Mutation by Mutation: An Antibody Fv Against a Bacteroidota VOC Family Protein

The target is a VOC family protein from Bacteroidota, and the binder is an antibody Fv.

Target sequence: MEIINCNLTIMVHSLEASIRFYTETLGFTLKHRFGNNWADIEGPGINLGLHPTADEIIQGNNLQIGIRVSDLKKATSDLMEKGLRMQPNKNDQANLNSFCDPDGNILYLIEI
Starting heavy and light chains, each numbered sequentially from its first residue: VH: QVQLTESGPGLVAPSQSLSITCTVSGFSIANRNLHWVRQPPGKGLEWLVVIMQMNFEFYNSALKSRLSISKDNSKSQVFLKMNSLQTDDTAMYYCARGRAIKYWGQGTTLTVSS VL: DIELTQSPATLSVTPGDSVSLSCRASQSVDDVLHWYQQKSHESPRLLIKYAKTLESGIPSRFSGSGSGTDFTLSINSVETEDFGMYFCQQNLYNVYTFGGGTKLEIK

Modelled complex:
């Protein structure tokens, strides 16, 4: 078996809102968009596919997108300035801040 | 069949705290968005709070200091607490589910009066 | 929080008329905007989700349009069962806001 590349597919209700979130809000790159059926998003070290669904998205906690940043306070401030609300870390994880995409999938900023 | 049912005290004196319960059936509350929304008599809808997966919580900014939400997954219950009640907190209080909010309870009336 | 302004506040019509209800957001909400109907003494009922998608079981005389900041709910040939309150609601960034509502009443 020869594996060329991998992709993580994210099920979404609004392709437009999710493209804007991952590109304009997070700064990832839109590589390709196929009408209202699919979008390819390229992040640092990760490839995402946005797949629209009419089904209710059932959220799980077994997958999250971790985003490493050099300055957690600055990154948090930048996202809040764009309208994003963060979840305060109440479980003594002082070096990360969690938030959600438009469909409630969990992401976090972490400083190292 | 999805069902949400609110229950609360009905009448509360000013300065006291509200505690209301939403009991649900037909779905798991662990991985759904559950809301509290209120409607004063003759007025519009005012969103209060949502609880999501992993107990993520987002609040109406104007009311955040007086509100808290919690849930008990094993009892299929969502709870709203609101402190420092005033007469203008008199409203119908709805429990609801969804991101586009499709499922609504019938509501419970709260009256804040001496 | 993002404010939603609905106009007109009240709209009086004769059954059979076609009408449009406006919702304006204080900043872009993309297409993450939904429309609800509320009749007297009832809970709200979802009509349109994500600006344009008709909810299952809602009559096809209802339609939605718009994106960004300006949204319209249209009712083609109003029926007597359609009168009541109509609300728009957004939830971009997981904070929810309702508009003030438009009352549709039968002249």
């Amino acid at each position: 078996m020869e594996i060329i590349n991998c992709n993580l597919t994210i099920m979404v209700h609004s392709l437009e809102a999710s493209i804007r979130f991952y590109t304009e809000t997070l700064g990832f790159t839109l590589k390709h968009r196929f009408g209202n059926n699919w979008a390819d998003i390229e992040g640092p070290g990760i490839n995402l596919g946005l797949h629209p669904t009419a089904d209710e998205i059932i959220q799980g906690n077994n997958l999250q997108i971790g985003i490493r940043v050099s300055d957690l306070k600055k990154a948090t401030s930048d996202l809040m300035e764009k309208g994003l609300r963060m979840q305060p870390n109440k479980n003594d994880q002082a070096n990360l801040n969690s938030f959600c995409d438009p469909d409630g999938n969990i992401l976090y900023l972490i400083e190292i | 069949q999805v069902q949400l049912t609110e229950s609360g005290p009905g009448l509360v004196a000013p300065s006291q705290s509200l505690s209301i319960t939403c009991t649900v059936s037909g779905f798991s509350i662990a991985n759904r968005n559950l809301h509290w929304v209120r409607q004063p008599p003759g007025k519009g809808l005012e969103w209060l709070v949502v609880i999501m997966q992993m107990n993520f919580e987002f609040y109406n900014s104007a009311l955040k200091s007086r509100l808290s939400i919690s849930k008990d997954n094993s009892k299929s219950q969502v709870f709203l607490k609101m402190n420092s009640l005033q007469t203008d907190d008199t409203a119908m209080y709805y429990c609801a589910r969804g991101r586009a909010i499709k499922y609504w309870g019938q509501g419970t009336t709260l009256t804040v009066s001496s | 929080d993002i404010e939603l302004t609905q106009s007109p506040a009240t709209l009086s019509v004769t059954p059979g008329d076609s009408v449009s209800l406006s919702c304006r957001a204080s900043q872009s909400v993309d297409d993450v905007l939904h429309w609800y109907q509320q009749k007297s003494h009832e809970s709200p009922r979802l009509l349109i989700k994500y600006a344009k998608t008709l909810e299952s079981g809602i009559p096809s005389r209802f339609s939605g349009s718009g994106s960004g900041t300006d949204f319209t709910l249209s009712i083609n040939s109003v029926e007597t069962e359609d009168f009541g309150m109509y609300f728009c609601q957004q939830n971009l960034y997981n904070v929810y806001t309702f508009g003030g509502g438009t009352k549709l009443e039968i002249k």

The structures here are computed, and so is every effect described: each one comes from how a structure prediction model scored the interface, and none has been tested in the lab.

Trial 1 made the light-chain mutation Tyr50Leu. The variant was predicted to bind the target far worse, so the parent sequence stayed as it was. Tyr50, in CDR-L2, had hydrogen-bonded to target His13 and packed against His13 and Ser14. The model could not place Leu50 with confidence. Leucine's side chain cannot hydrogen-bond, which probably contributed to the loss.

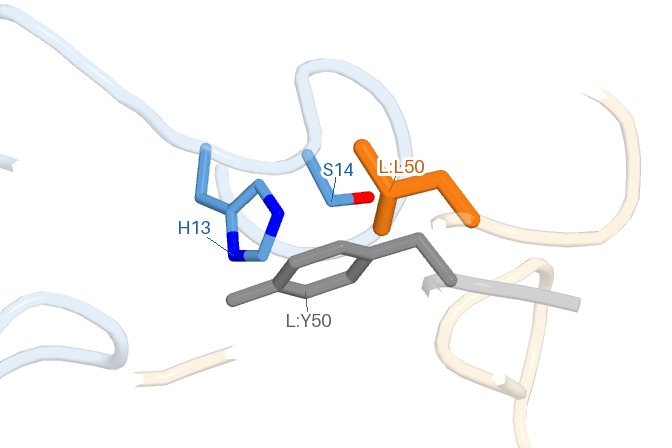
Light-chain Tyr50Leu, with the old side chain in gray, the new one in orange and target residues His13 and Ser14 in blue. Dashes in these pictures mark polar contacts in a single prediction; a bond that most other predictions lack is treated as absent in the text.

Trial 2 made the heavy-chain mutation Arg99Gln. Scored against the parent sequence, its predicted binding was judged better, and the mutation was carried forward. In CDR-H3, Arg99 had hydrogen-bonded to the backbone of target Pro102 and packed on Asp103. Gln99 kept the Pro102 bond and added hydrogen bonds to His13 and Asp103. A neutral, polar side chain seems to suit this mixed patch, even though the heavy-chain Ser61 bond to target Arg85 disappeared.

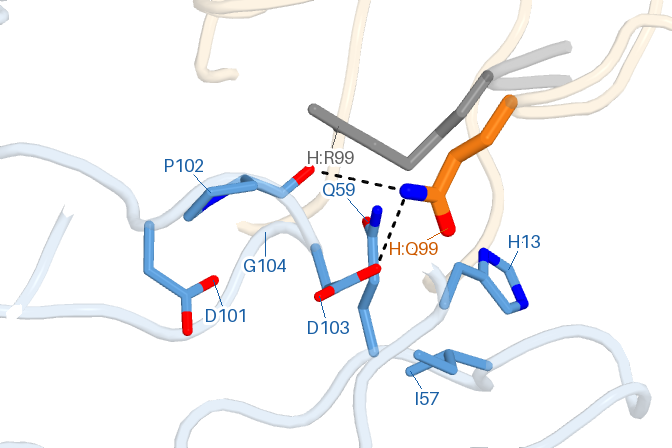
Heavy-chain Arg99Gln beside target residues His13, Ile57, Gln59, Asp101, Pro102, Asp103 and Gly104.

Trial 3 made the heavy-chain mutation Phe56Trp. A note on this one: it was predicted to weaken affinity for the target, and it was dropped. Phe56, in CDR-H2, packed against target Gln87, Ser98, Phe99, Cys100 and Ile106. Trp56 kept all of that and even gained a hydrogen bond to Gln87. However, heavy-chain Met54 lost its packing on Ile106, and Glu57 lost its backbone hydrogen bond to Gln87. The bulkier ring may have disturbed its neighbors.

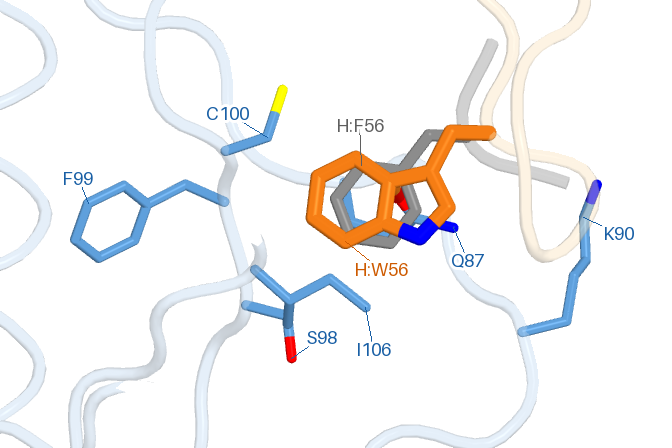
Heavy-chain Phe56Trp beside target residues Gln87, Lys90, Ser98, Phe99, Cys100 and Ile106.

Trial 4 made the heavy-chain mutation Met54Val. The predicted binding verdict was steady, and the parent sequence was kept. Met54, in CDR-H2, packed on target Asn61 and Ile106; the shorter Val54 held only Ile106. Nearby, heavy-chain Asn31 and Arg32 lost their packing on Ile58, while Ser61 regained its hydrogen bond to Arg85. These shifts may roughly cancel out.

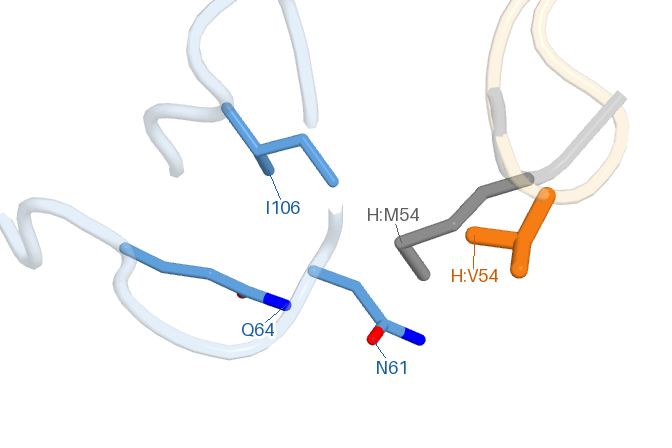
Heavy-chain Met54Val beside target residues Asn61, Gln64 and Ile106.

Trial 5 made the light-chain mutation Asp30Tyr. In the model, the variant behaved as an improved binder, and it became the new parent sequence. Asp30, in CDR-L1, formed a salt bridge with target Arg20 but also sat close to Glu16, which carries the same negative charge. Tyr30 gave up the salt bridge yet still packed on Glu16, Ala17 and Arg20. Removing the repulsion while adding aromatic surface is a plausible reason for the gain.

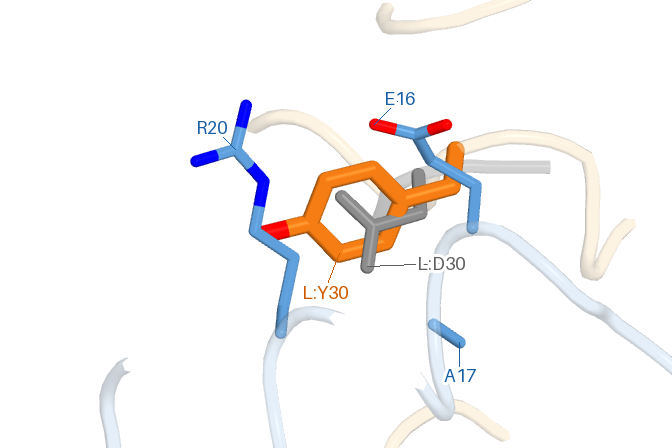
Light-chain Asp30Tyr beside target residues Glu16, Ala17 and Arg20.

Trial 6 returned to heavy-chain position 54 with Met54Leu. If this mutation is made, binding is likely to be comparable, so the parent sequence stayed. Leu54 packed on the same two target residues as Met54, Asn61 and Ile106. The only recorded loss was Gln99's packing on His13. One greasy side chain had replaced another of similar size, which fits the flat result.

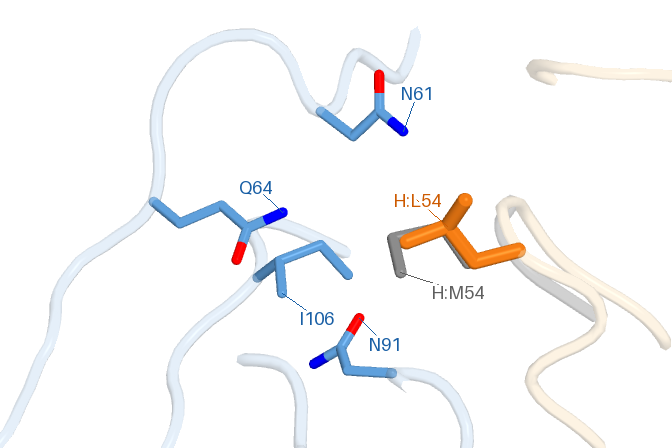
Heavy-chain Met54Leu beside target residues Asn61, Gln64, Asn91 and Ile106.

Trial 7 made the heavy-chain mutation Asn55Asp. The variant was predicted to bind the target about as well, and it was not adopted. Asn55, in CDR-H2, made only marginal contact with target Gln87. Asp55 shifted to equally marginal contact with Asn89 and Lys90. An acid near a lysine is favorable in principle, but a touch this light probably adds little.

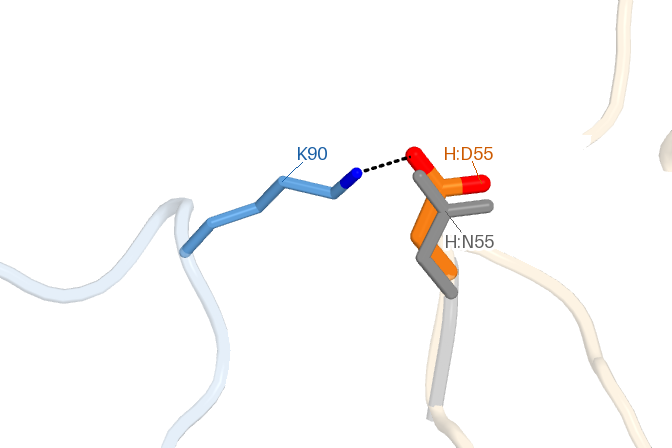
Heavy-chain Asn55Asp beside target residue Lys90.

Trial 8 combined heavy-chain Asn31Trp/Asn55Tyr with light-chain Leu92Ile. Scored against the parent sequence, the predicted binding was judged worse, and all three mutations were dropped. In CDR-H1, Trp31 kept a backbone-to-backbone hydrogen bond with target Gln59 but exchanged packing on Ile58 for packing on Gly60 and Asn61. Positions 55 and 92 made marginal contact before and after. Light-chain Asn94 also lost its hydrogen bond to the backbone of Asp101. The trial cannot say which mutation was to blame.

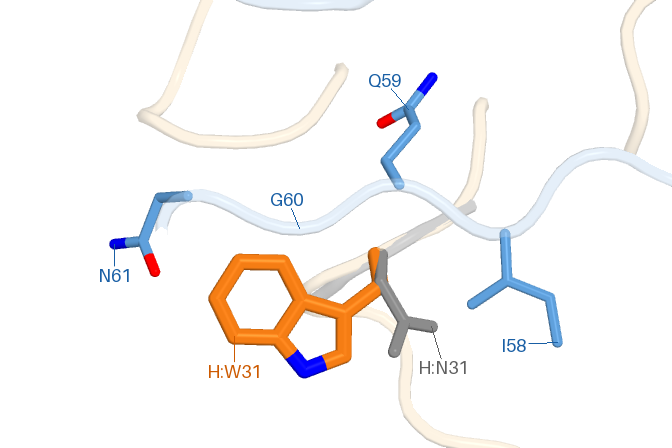
Heavy-chain Asn31Trp beside target residues Ile58, Gln59, Gly60 and Asn61.

Trial 9 made the light-chain mutation Tyr93Trp. A note on this one: it was predicted to improve affinity for the target, and it was carried forward. In the parent sequence, Tyr93, in CDR-L3, only grazed target Arg20. Trp93 packed against Phe21 and Pro102, and its larger aromatic surface is the likely source of the gain.

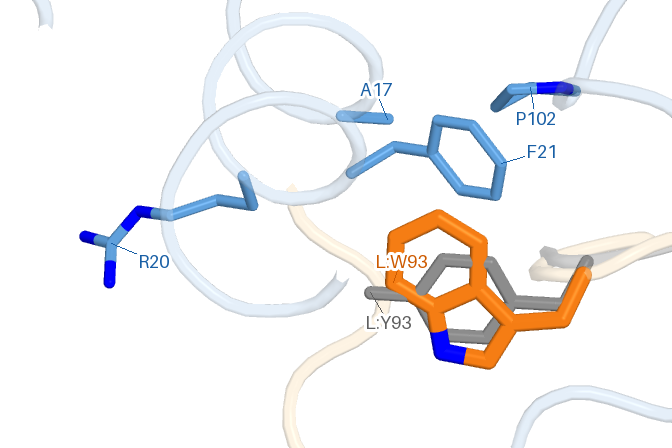
Light-chain Tyr93Trp beside target residues Ala17, Arg20, Phe21 and Pro102.

Trial 10 combined heavy-chain Met52Thr/Tyr59Gln with light-chain Tyr30Asp, which restored the original residue at position 30. The predicted binding verdict was much worsened, and the parent sequence stood. Thr52, in CDR-H2, lost Met52's packing on target Cys100. Gln59 gained a backbone hydrogen bond to Arg85. Asp30 recovered its salt bridge with Arg20 but no longer packed on it. Several hydrogen bonds to Gln59 also vanished, including one from heavy-chain Asn33. The blame cannot be divided among the three.

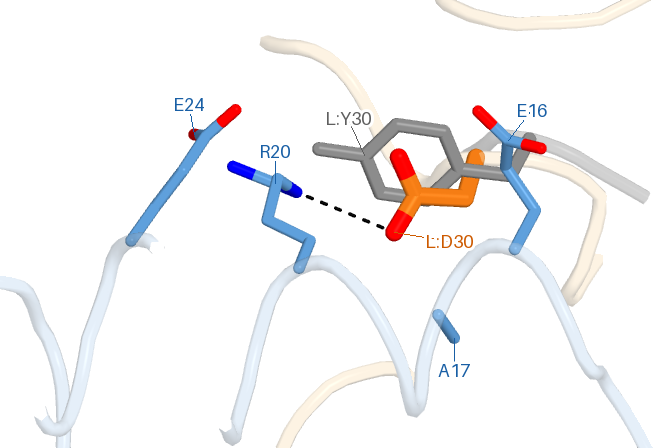
Light-chain Tyr30Asp beside target residues Glu16, Ala17, Arg20 and Glu24.

Trial 11 made the heavy-chain mutation Phe56Ile. In the model, the variant behaved as a binder equivalent to the parent sequence, which was kept. Ile56 still packed on target Gln87 and Cys100 but let go of Ser98, Phe99 and Ile106, and Met52 lost its packing on Cys100. The contacts do not explain why so much lost packing cost so little.

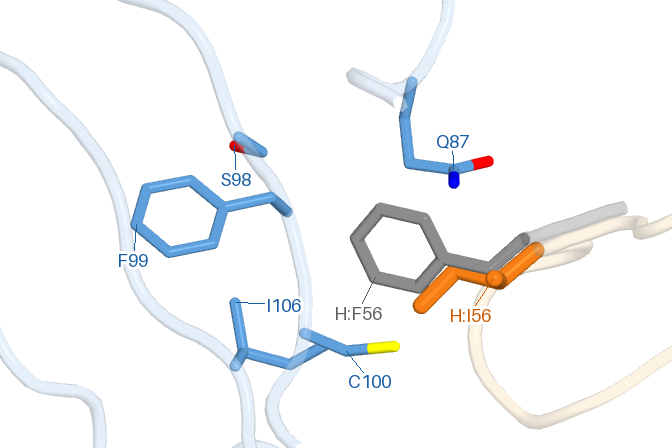
Heavy-chain Phe56Ile beside target residues Gln87, Ser98, Phe99, Cys100 and Ile106.

Trial 12 made the light-chain mutation Asp31Ala. If this mutation is made, binding is likely to be poorer, and it was dropped. Asp31, in CDR-L1, hydrogen-bonded to target Ser14; Ala31 made no lasting contact, as its small nonpolar side chain cannot form that bond. The heavy-chain Arg32 salt bridge with Glu56 was lost as well.

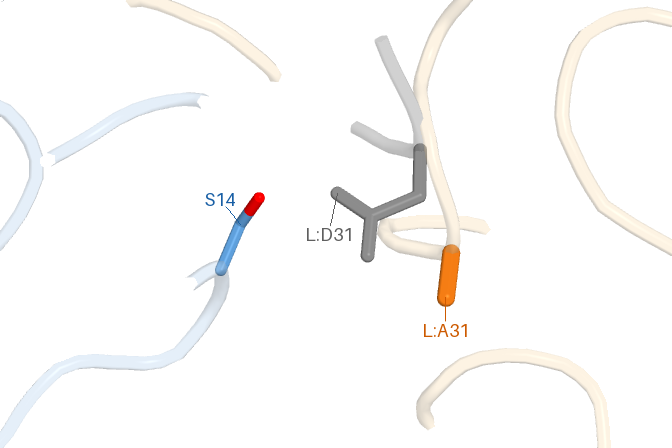
Light-chain Asp31Ala beside target residue Ser14.

Trial 13 tried light-chain Asp31Lys at the same position. The variant was predicted to bind the target far worse, and the parent sequence remained. Lys31 only brushed His13 and Ser14, without the hydrogen bond Asp31 had made. The Arg32 salt bridge with Glu56 disappeared again. Swapping a short acid for a long, positively charged side chain appears to suit this spot poorly.

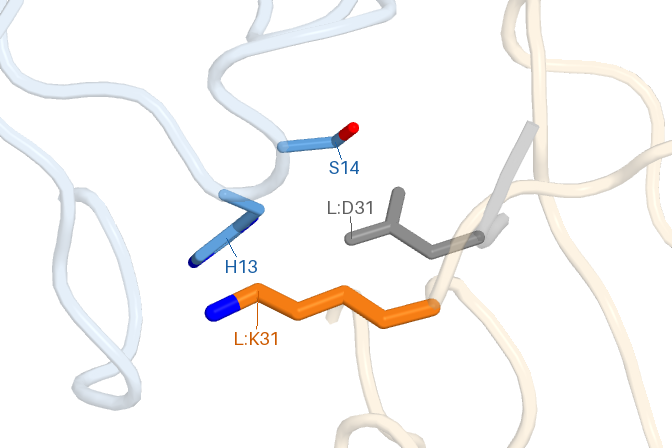
Light-chain Asp31Lys beside target residues His13 and Ser14.

Trial 14 combined heavy-chain Asn33Arg/Met54Val/Phe58Asn. Scored against the parent sequence, its predicted binding was judged better, and all three mutations were carried forward. In CDR-H1, Arg33 exchanged Asn33's hydrogen bond to target Gln59 for one to the backbone of Pro102. Val54 lost steady contact, and Asn58 kept packing on Arg85 but not Cys100. Elsewhere, heavy-chain Asn55 now packed on Lys90, and light-chain Trp93 on Gly83. The new Arg33 bond may have helped, but the trial does not isolate it.

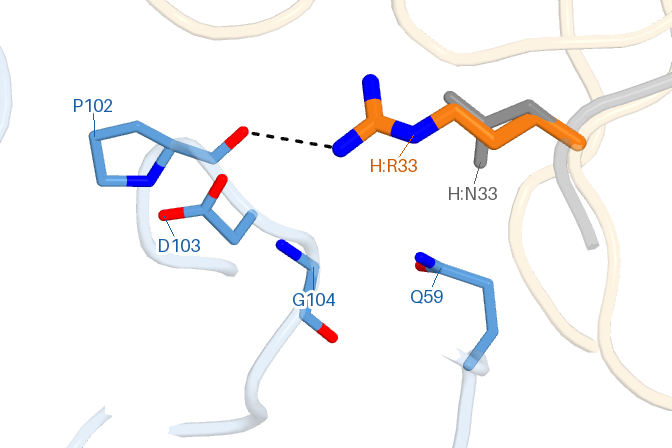
Heavy-chain Asn33Arg beside target residues Gln59, Pro102, Asp103 and Gly104.

Trial 15 combined heavy-chain Arg32Lys/Phe56Val with light-chain Asn94Val. A note on this set: it was predicted to weaken affinity for the target severely, and it was dropped. Lys32 packed on target Glu56 without the salt bridge Arg32 had made. Val56 barely reached Gln87, Cys100 and Ile106. Val94 packed on Pro102 but could not replace Asn94's hydrogen bond to the backbone of Asp101. Each change gave something up, and their shares cannot be separated.

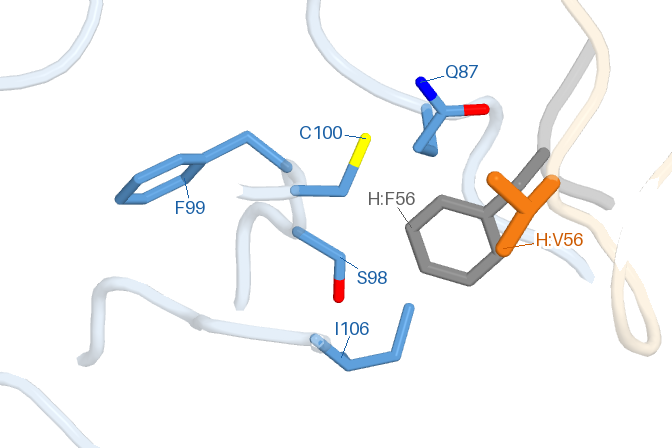
Heavy-chain Phe56Val beside target residues Gln87, Ser98, Phe99, Cys100 and Ile106.

Trial 16 made the heavy-chain mutation Arg33Ala. The predicted binding verdict was worsened, and the parent sequence kept Arg33. Ala33 only skimmed target Gln59, and its short side chain could not make the hydrogen bond to the backbone of Pro102. Gln99 also lost its contacts with His13, and Asn55 its packing on Lys90. In this background, then, Arg33 appears to earn its place over alanine.

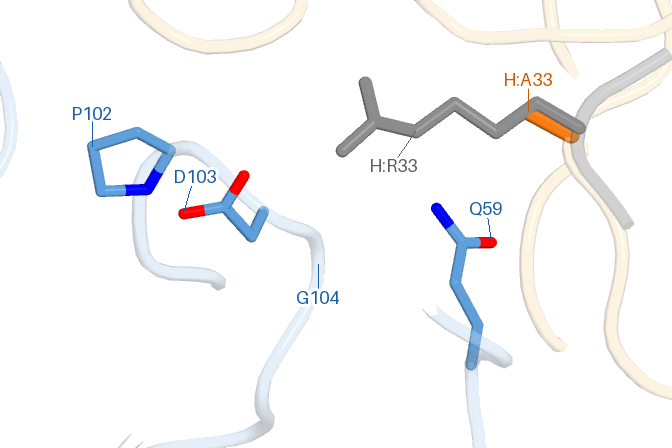
Heavy-chain Arg33Ala beside target residues Gln59, Pro102, Asp103 and Gly104.

The overall best was the design from trial 14, predicted to bind far better than the starting one. It carries heavy-chain Asn33Arg, Met54Val, Phe58Asn and Arg99Gln, and light-chain Asp30Tyr and Tyr93Trp.

Final heavy and light chains: VH: QVQLTESGPGLVAPSQSLSITCTVSGFSIANRRLHWVRQPPGKGLEWLVVIMQVNFENYNSALKSRLSISKDNSKSQVFLKMNSLQTDDTAMYYCARGQAIKYWGQGTTLTVSS VL: DIELTQSPATLSVTPGDSVSLSCRASQSVYDVLHWYQQKSHESPRLLIKYAKTLESGIPSRFSGSGSGTDFTLSINSVETEDFGMYFCQQNLWNVYTFGGGTKLEIK

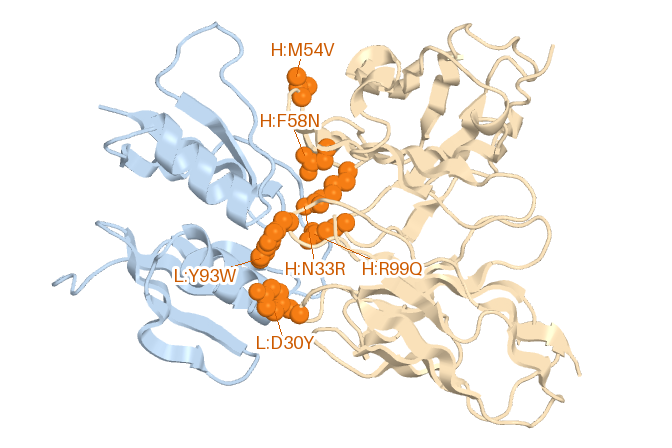
The whole final complex, with the target in pale blue, the binder in pale orange and the side chains that differ from the start as orange spheres.

What does this target want from a binder? On the light chain, the predictions favor aromatic side chains at positions 30 and 93, against the target's Glu16 to Phe21 stretch and Pro102. They also favor keeping Tyr50 for His13 and Ser14, and a short acid at position 31 for Ser14; alanine there was worse and lysine much worse.

On the heavy chain, they favor a neutral hydrogen-bonding side chain at position 99, where glutamine reaches His13, Asp103 and the Pro102 backbone. Arginine at 33 beat alanine, though its advantage over the original asparagine was seen only alongside other mutations. Position 56 tolerated phenylalanine or isoleucine but not tryptophan, and valine appeared only in a failing combination. Position 54 accepted methionine, leucine or valine with little change.

The salt bridge from heavy-chain Arg32 to Glu56 and the light-chain Asn94 bond to the Asp101 backbone look worth keeping, but that is a tentative reading, since both residues were replaced only in one combined trial. The clearest things to avoid are a greasy residue at light-chain 50, a positive charge at light-chain 31 and extra bulk at heavy-chain 56.